Antibody designs against a DUF1844 domain-containing protein

The target was a DUF1844 domain-containing protein from the Cyanobacteriota/Melainabacteria group.

Target sequence: MRNDSDTNIAVPIAQDRLQGLEQELLAAETKYGLQSGEAGLALMALVEFLQTRPGNEERIKRLNERIDEIYEIYKAACEE

Starting antibody Fv, with VH and VL each numbered sequentially: VH: QVQLQQSGAELMKPGASVKISCKATGYSITGHIMAWVKQRPGHGLEWIGEIRPSLDFLNYNEKFKGKATFTADTSSNTAYMQLSSLTSEDSAVYYCARLNTKKGALDYWGQGTTLTVSS VL: DIQMTQTTSSLSASLGDRVTISCRASQDISNKLNWYQQKPDGTVKLLIYYASSLQSGVPSRFSGSGSGTDYSLTISNLEQEDIATYFCQQQVSFRSTFGGGTKLEIK

All structures and binding effects described here were inferred by computation rather than observed.

Under the first edits, VH Arg52 to Pro, Phe57 to Met and Leu99 to Thr, with VL Ser93 to Val, predicted affinity fell sharply. In CDR-H2, VH Arg52 had hydrogen-bonded to the backbone of target Tyr74 and Ala77, while VH Phe57 lay against target Gly37, Glu38, Leu41 and Tyr74. The variant could not be placed reliably, so no single edit could be blamed. The starting design remained the incumbent.

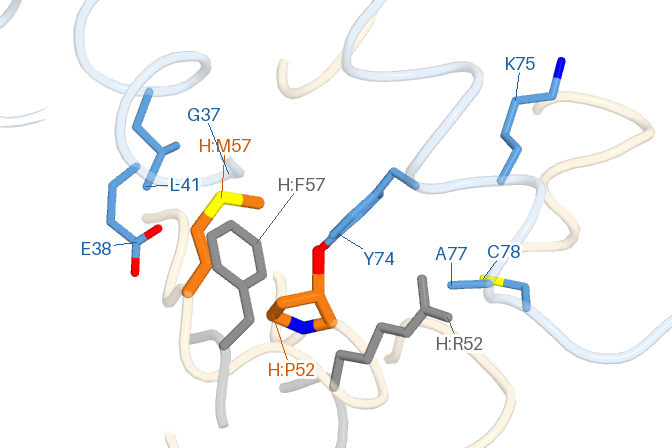
VH Phe57 to Met and Arg52 to Pro near target Leu41, Tyr74 and Ala77, with old side chains gray, new ones orange and target residues blue. Only one of the repeated predictions is pictured each time, with dashes for its possible hydrogen bonds; the description keeps to bonds found in a majority of the models.

VH His32 to Ile, Phe57 to Arg and Lys102 to Arg, with VL Gln91 to Trp, seemed to hurt predicted binding badly. No dependable structure emerged. Only VH Phe57 had made substantial contact, so putting a charge in place of its ring was a plausible but unproven cause.

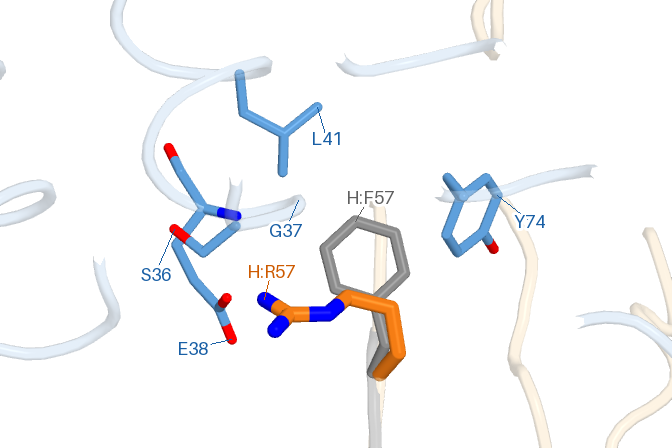
VH Phe57 to Arg, laid onto the earlier pose, near target Gly37, Glu38, Leu41 and Tyr74.

With VH Phe57 to Trp, Leu58 to Ile, Asn59 to Gly and Asn100 to Gln, modelled binding came out far weaker than for the incumbent. VH Phe57 and Asn59 had both rested on target Leu41. A bulkier ring and a missing side chain may have spoiled that fit, though the binding geometry was too uncertain to tell.

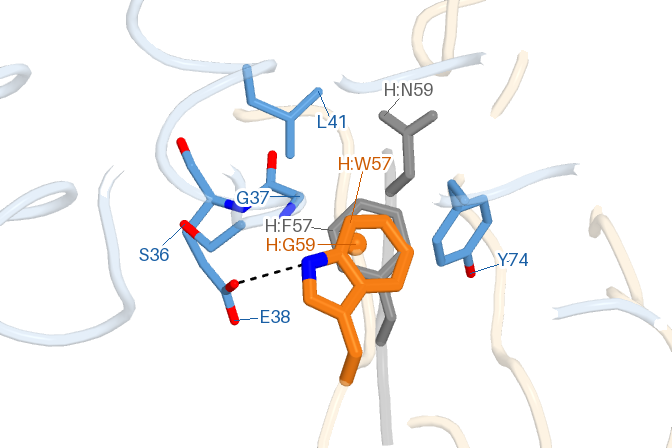
VH Phe57 to Trp and Asn59 to Gly near target Glu38, Leu41 and Tyr74.

When the binder took on VH His32 to Arg, Ile33 to Val and Gly104 to Asp, with VL Ser93 to Phe, predicted binding improved. In CDR-L3, the serine had offered only a backbone hydrogen bond to target Tyr71, whereas the phenylalanine covered target Met44, Ile67 and Tyr71. In CDR-H3, VH Asp104 formed a new salt bridge with target Lys75. VH Arg32 only grazed the target, and VH Val33 kept target Tyr74 but lost Cys78. The added hydrophobic contact and charge pairing were likely contributors, though neither was isolated. All four edits entered the incumbent.

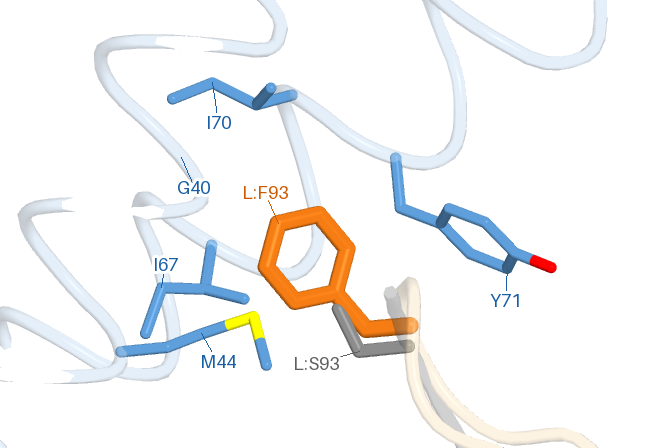
VL Ser93 to Phe near target Met44, Ile67 and Tyr71.

Under VL Phe94 to Tyr, computed affinity moved downward. The phenylalanine had nestled among target Leu41, Met44, Ile70, Tyr71 and Tyr74. Tyrosine reached target Gly40 but lost Ile70 and Tyr71, suggesting that its hydroxyl fitted poorly in this largely nonpolar site. New contacts from VH Thr101 and Lys102 to target Glu80 did not compensate.

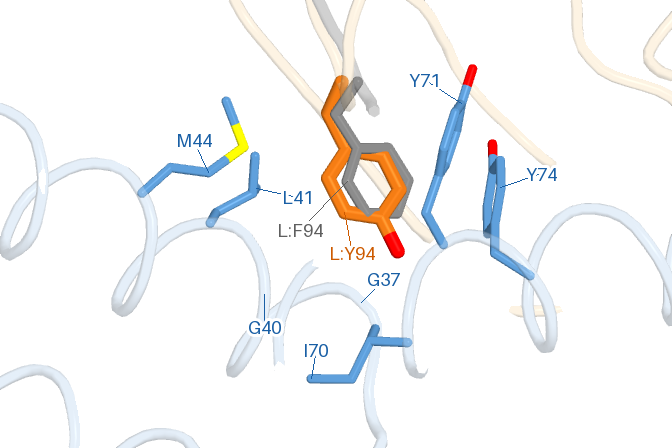
VL Phe94 to Tyr among target Leu41, Met44, Ile70, Tyr71 and Tyr74.

VH Gly31 to Phe, Glu50 to Phe and Asp104 to Tyr, with VL Arg95 to Lys, appeared very harmful to modelled binding. The edits introduced three large rings, removed the charge paired with target Lys75, and replaced a VL arginine that had leaned on target Met44. Without a trustworthy structure, their effects could not be separated.

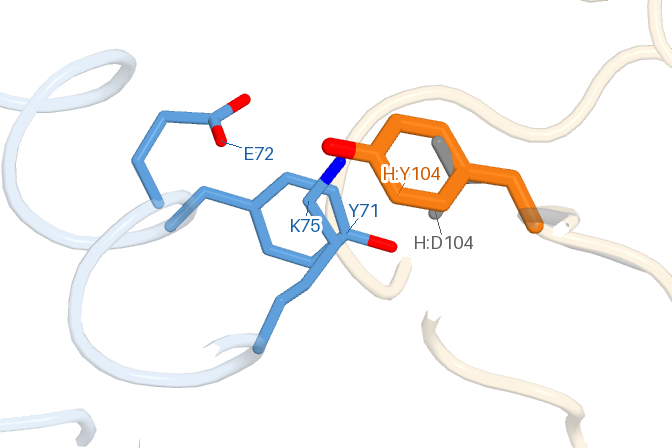
VH Asp104 to Tyr, laid onto the earlier pose, near target Tyr71 and Lys75.

With VH Arg52 to Leu, predicted binding came out stronger than for the incumbent. Leucine gave up the hydrogen bonds to the backbone of target Tyr74 and Ala77 but still packed against Tyr74 and Cys78. Nearby, VH Leu55 lost target Tyr74, and VH Lys102 gained target Glu80. Partly burying a charge costs hydration, and the arginine's hydrogen bonds may not have repaid that cost. The edit was carried forward.

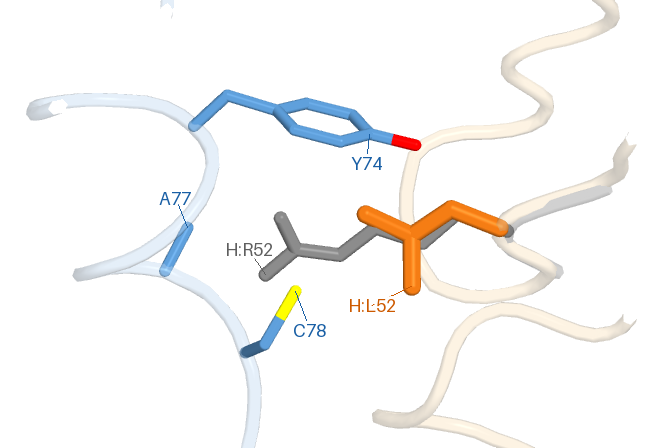
VH Arg52 to Leu beside target Tyr74, Ala77 and Cys78.

Giving the binder VH Gly31 to Ala resulted in a predicted loss of binding. This CDR-H1 position kept its backbone hydrogen bond with target Glu79 and even added packing against it. The contacts did not explain the loss, although the loop may have benefited from glycine's flexibility.

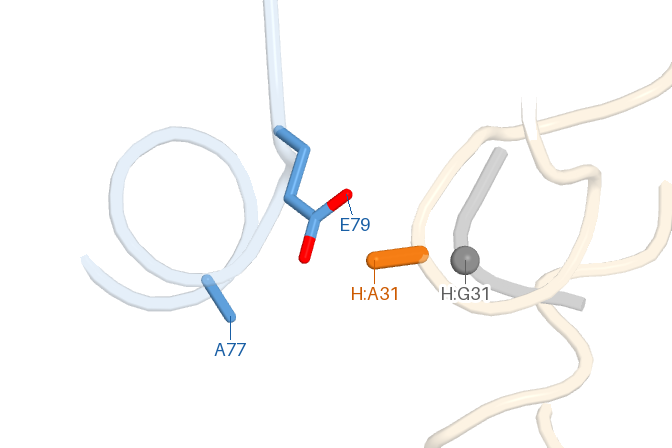
VH Gly31 to Ala near target Ala77 and Glu79.

Under VH Gly31 to Pro, Leu52 to Arg and Thr101 to Tyr, with VL Phe94 to Leu, expected affinity dropped steeply. VH Pro31 lost the backbone bond to target Glu79, and VL Leu94 held only target Leu41 and Met44. The salt bridge to target Lys75 disappeared, as did the contacts of VL Phe93 with target Met44 and Ile67. VH Arg52 recovered its hydrogen bonds and VH Tyr101 added target Tyr71 and Tyr74, but the scattered losses apparently weighed more.

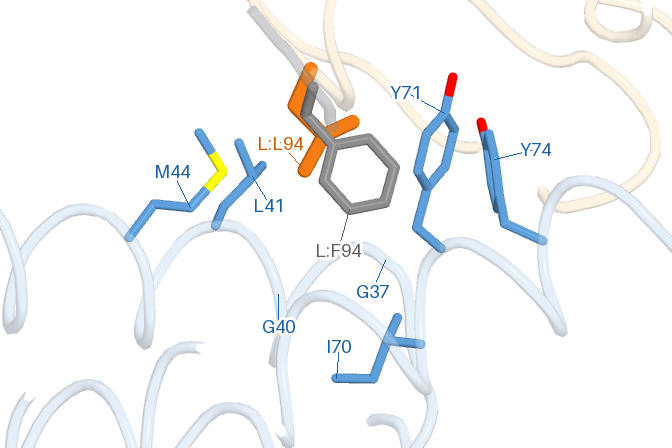
VL Phe94 to Leu near target Leu41, Met44, Ile70, Tyr71 and Tyr74.

VH Arg32 to Tyr, Leu52 to Tyr and Thr101 to Trp, with VL Phe93 to Ile, seemed to damage predicted binding severely. In the incumbent, VH Arg32 had come to bond with the backbone of target Glu79 and Glu80 and pair with the charge of Glu80. VL Phe93 had spanned target Met44, Ile67, Asp68 and Tyr71. All four edits replaced contacting residues, and no credible complex was found to show which mattered.

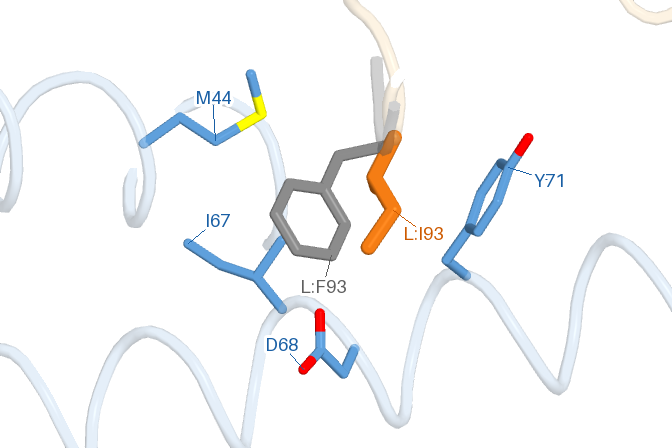
VL Phe93 to Ile near target Met44, Ile67, Asp68 and Tyr71.

With VL Gln91 to Lys, computed binding came out stronger than for the incumbent. Glutamine had only brushed target Tyr71, whereas the longer lysine hydrogen-bonded to it. VH Asp104 also settled against that tyrosine, so the gain may have come from both chains engaging it together. VL Lys91 joined the incumbent.

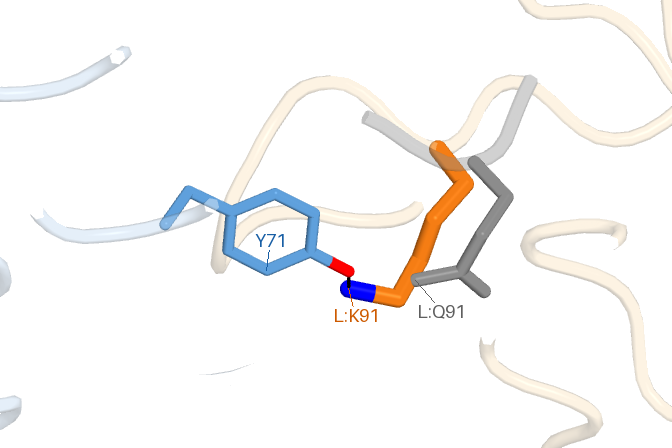
VL Gln91 to Lys beside target Tyr71.

When the binder took on VH Arg32 to Tyr, Leu52 to Tyr and Leu55 to Gln, with VL Phe93 to Met, predicted binding weakened. VH Tyr32 still touched target Glu79 and Glu80 but without hydrogen bonds, and VH Tyr52 lost target Cys78. VL Met93 kept the phenylalanine's packing partners, yet both it and VL Lys91 lost their bonds to target Tyr71. Fresh contacts from VH Gln55 to target Tyr74 and Ala77 evidently did not make up the difference.

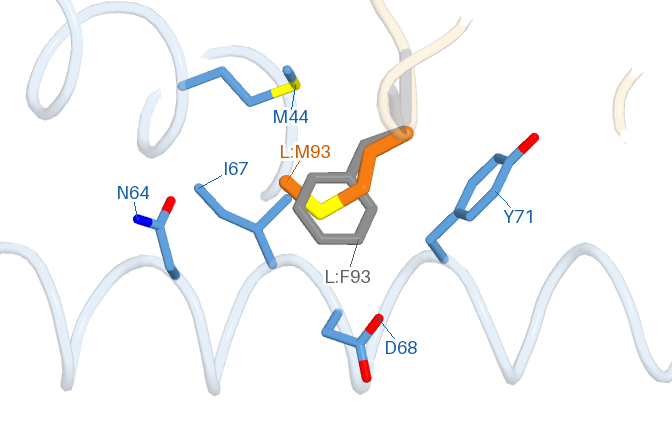
VL Phe93 to Met near target Met44, Ile67, Asp68 and Tyr71.

Under VH Phe57 to Glu, modelled affinity moved far downward. Glutamate retained only target Tyr74, abandoning Gly37, Glu38 and Leu41. VH Asn59 also lost target Leu41, and VH Asp104 lost target Tyr71. A carboxylate probably suited neither the nonpolar surface nor the neighboring acidic Glu38 of the target.

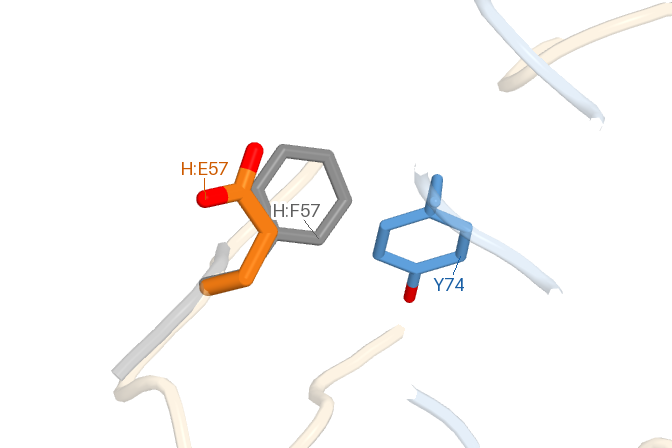
VH Phe57 to Glu beside target Tyr74, with the old binder laid onto the new pose.

VH Phe57 to Pro and Leu99 to Tyr, with VL Lys91 to Trp and Phe94 to Ile, looked strongly detrimental to predicted binding. The antibody shifted on the target. VH Pro57 made no lasting contact, and VL Ile94 kept only target Tyr71 and Tyr74. VH Tyr99 and VL Trp91 both hydrogen-bonded to target Tyr71, but this apparently could not replace the packing of two phenylalanines.

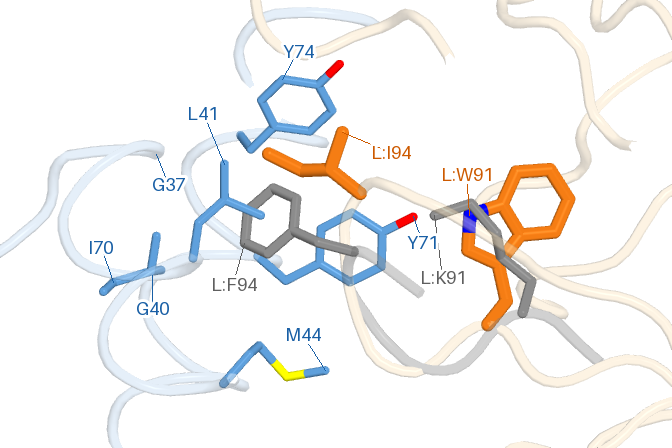
VL Phe94 to Ile and Lys91 to Trp near target Leu41, Met44, Tyr71 and Tyr74.

With VH Phe57 to Tyr, computed binding came out much weaker than for the incumbent. The ring still met target Gly37, Glu38 and Tyr74 but lost Leu41, and the salt bridge between VH Asp104 and target Lys75 vanished. One added hydroxyl was enough, suggesting that this site needed a closely fitted nonpolar ring.

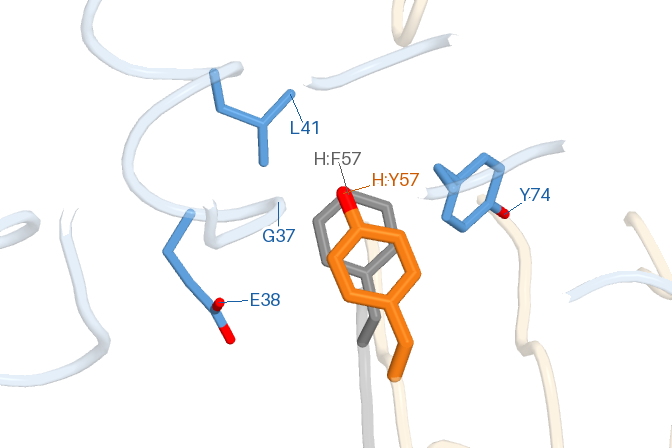
VH Phe57 to Tyr near target Gly37, Glu38, Leu41 and Tyr74.

Giving the binder VL Phe94 to Lys brought a large predicted loss of binding. Lysine hydrogen-bonded to target Asn64 and touched Met44 and Ile67, but left Gly40, Leu41, Ile70, Tyr71 and Tyr74. VL Lys91 also lost its bond to target Tyr71. The charged chain seemed to seek a polar partner instead of filling the hydrophobic site.

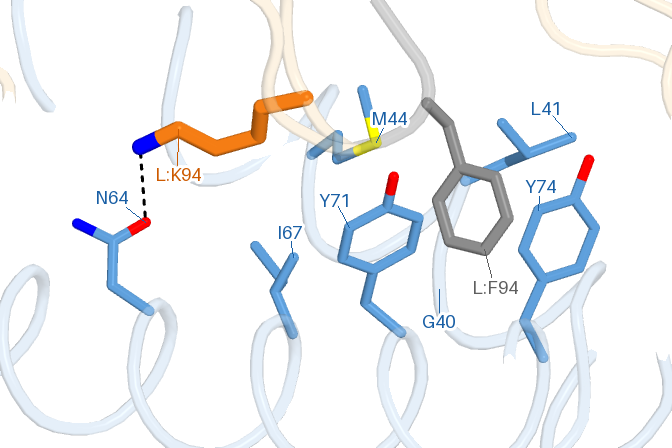
VL Phe94 to Lys near target Met44, Asn64, Ile67 and Tyr74.

The best design overall carried VH Arg32, Val33, Leu52 and Asp104, with VL Lys91 and Phe93. It was predicted to bind far better than the start, through a confidently modelled interface.

Final sequence: VH: QVQLQQSGAELMKPGASVKISCKATGYSITGRVMAWVKQRPGHGLEWIGEILPSLDFLNYNEKFKGKATFTADTSSNTAYMQLSSLTSEDSAVYYCARLNTKKDALDYWGQGTTLTVSS VL: DIQMTQTTSSLSASLGDRVTISCRASQDISNKLNWYQQKPDGTVKLLIYYASSLQSGVPSRFSGSGSGTDYSLTISNLEQEDIATYFCQQKVFFRSTFGGGTKLEIK

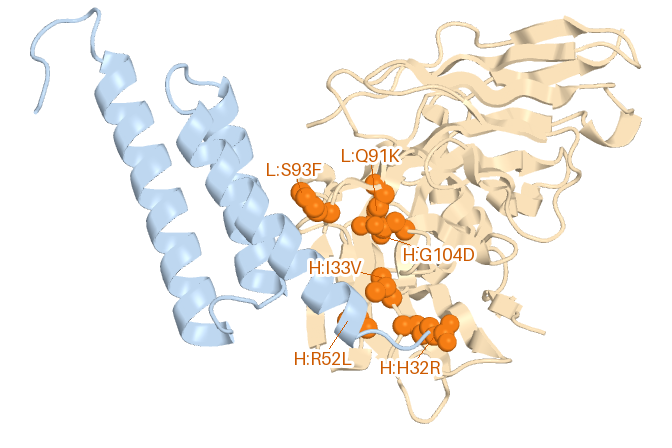
The whole final complex, with the target pale blue, the binder pale orange and side chains that differ from the start as orange spheres.

The predictions favored phenylalanine at VH 57 and VL 94, covering the target's helical surface around Leu41, Met44, Ile70, Tyr71 and Tyr74. Every design that replaced either ring fared worse, including single edits to tyrosine or a charged residue. They also favored leucine over arginine at VH 52, against target Tyr74 and Cys78, and lysine over glutamine at VL 91, bonding to target Tyr71.

Three other preferences rested only on combined edits: phenylalanine at VL 93 over target Met44 and Ile67, aspartate at VH 104 opposite target Lys75, and arginine at VH 32 by the target's acidic end. Glycine was favored at VH 31, where the backbone met target Glu79. Overall, the predictions favored a snug nonpolar center with polar partners around it, and disfavored adding hydroxyls or charges to that center or trading its packing for a hydrogen bond.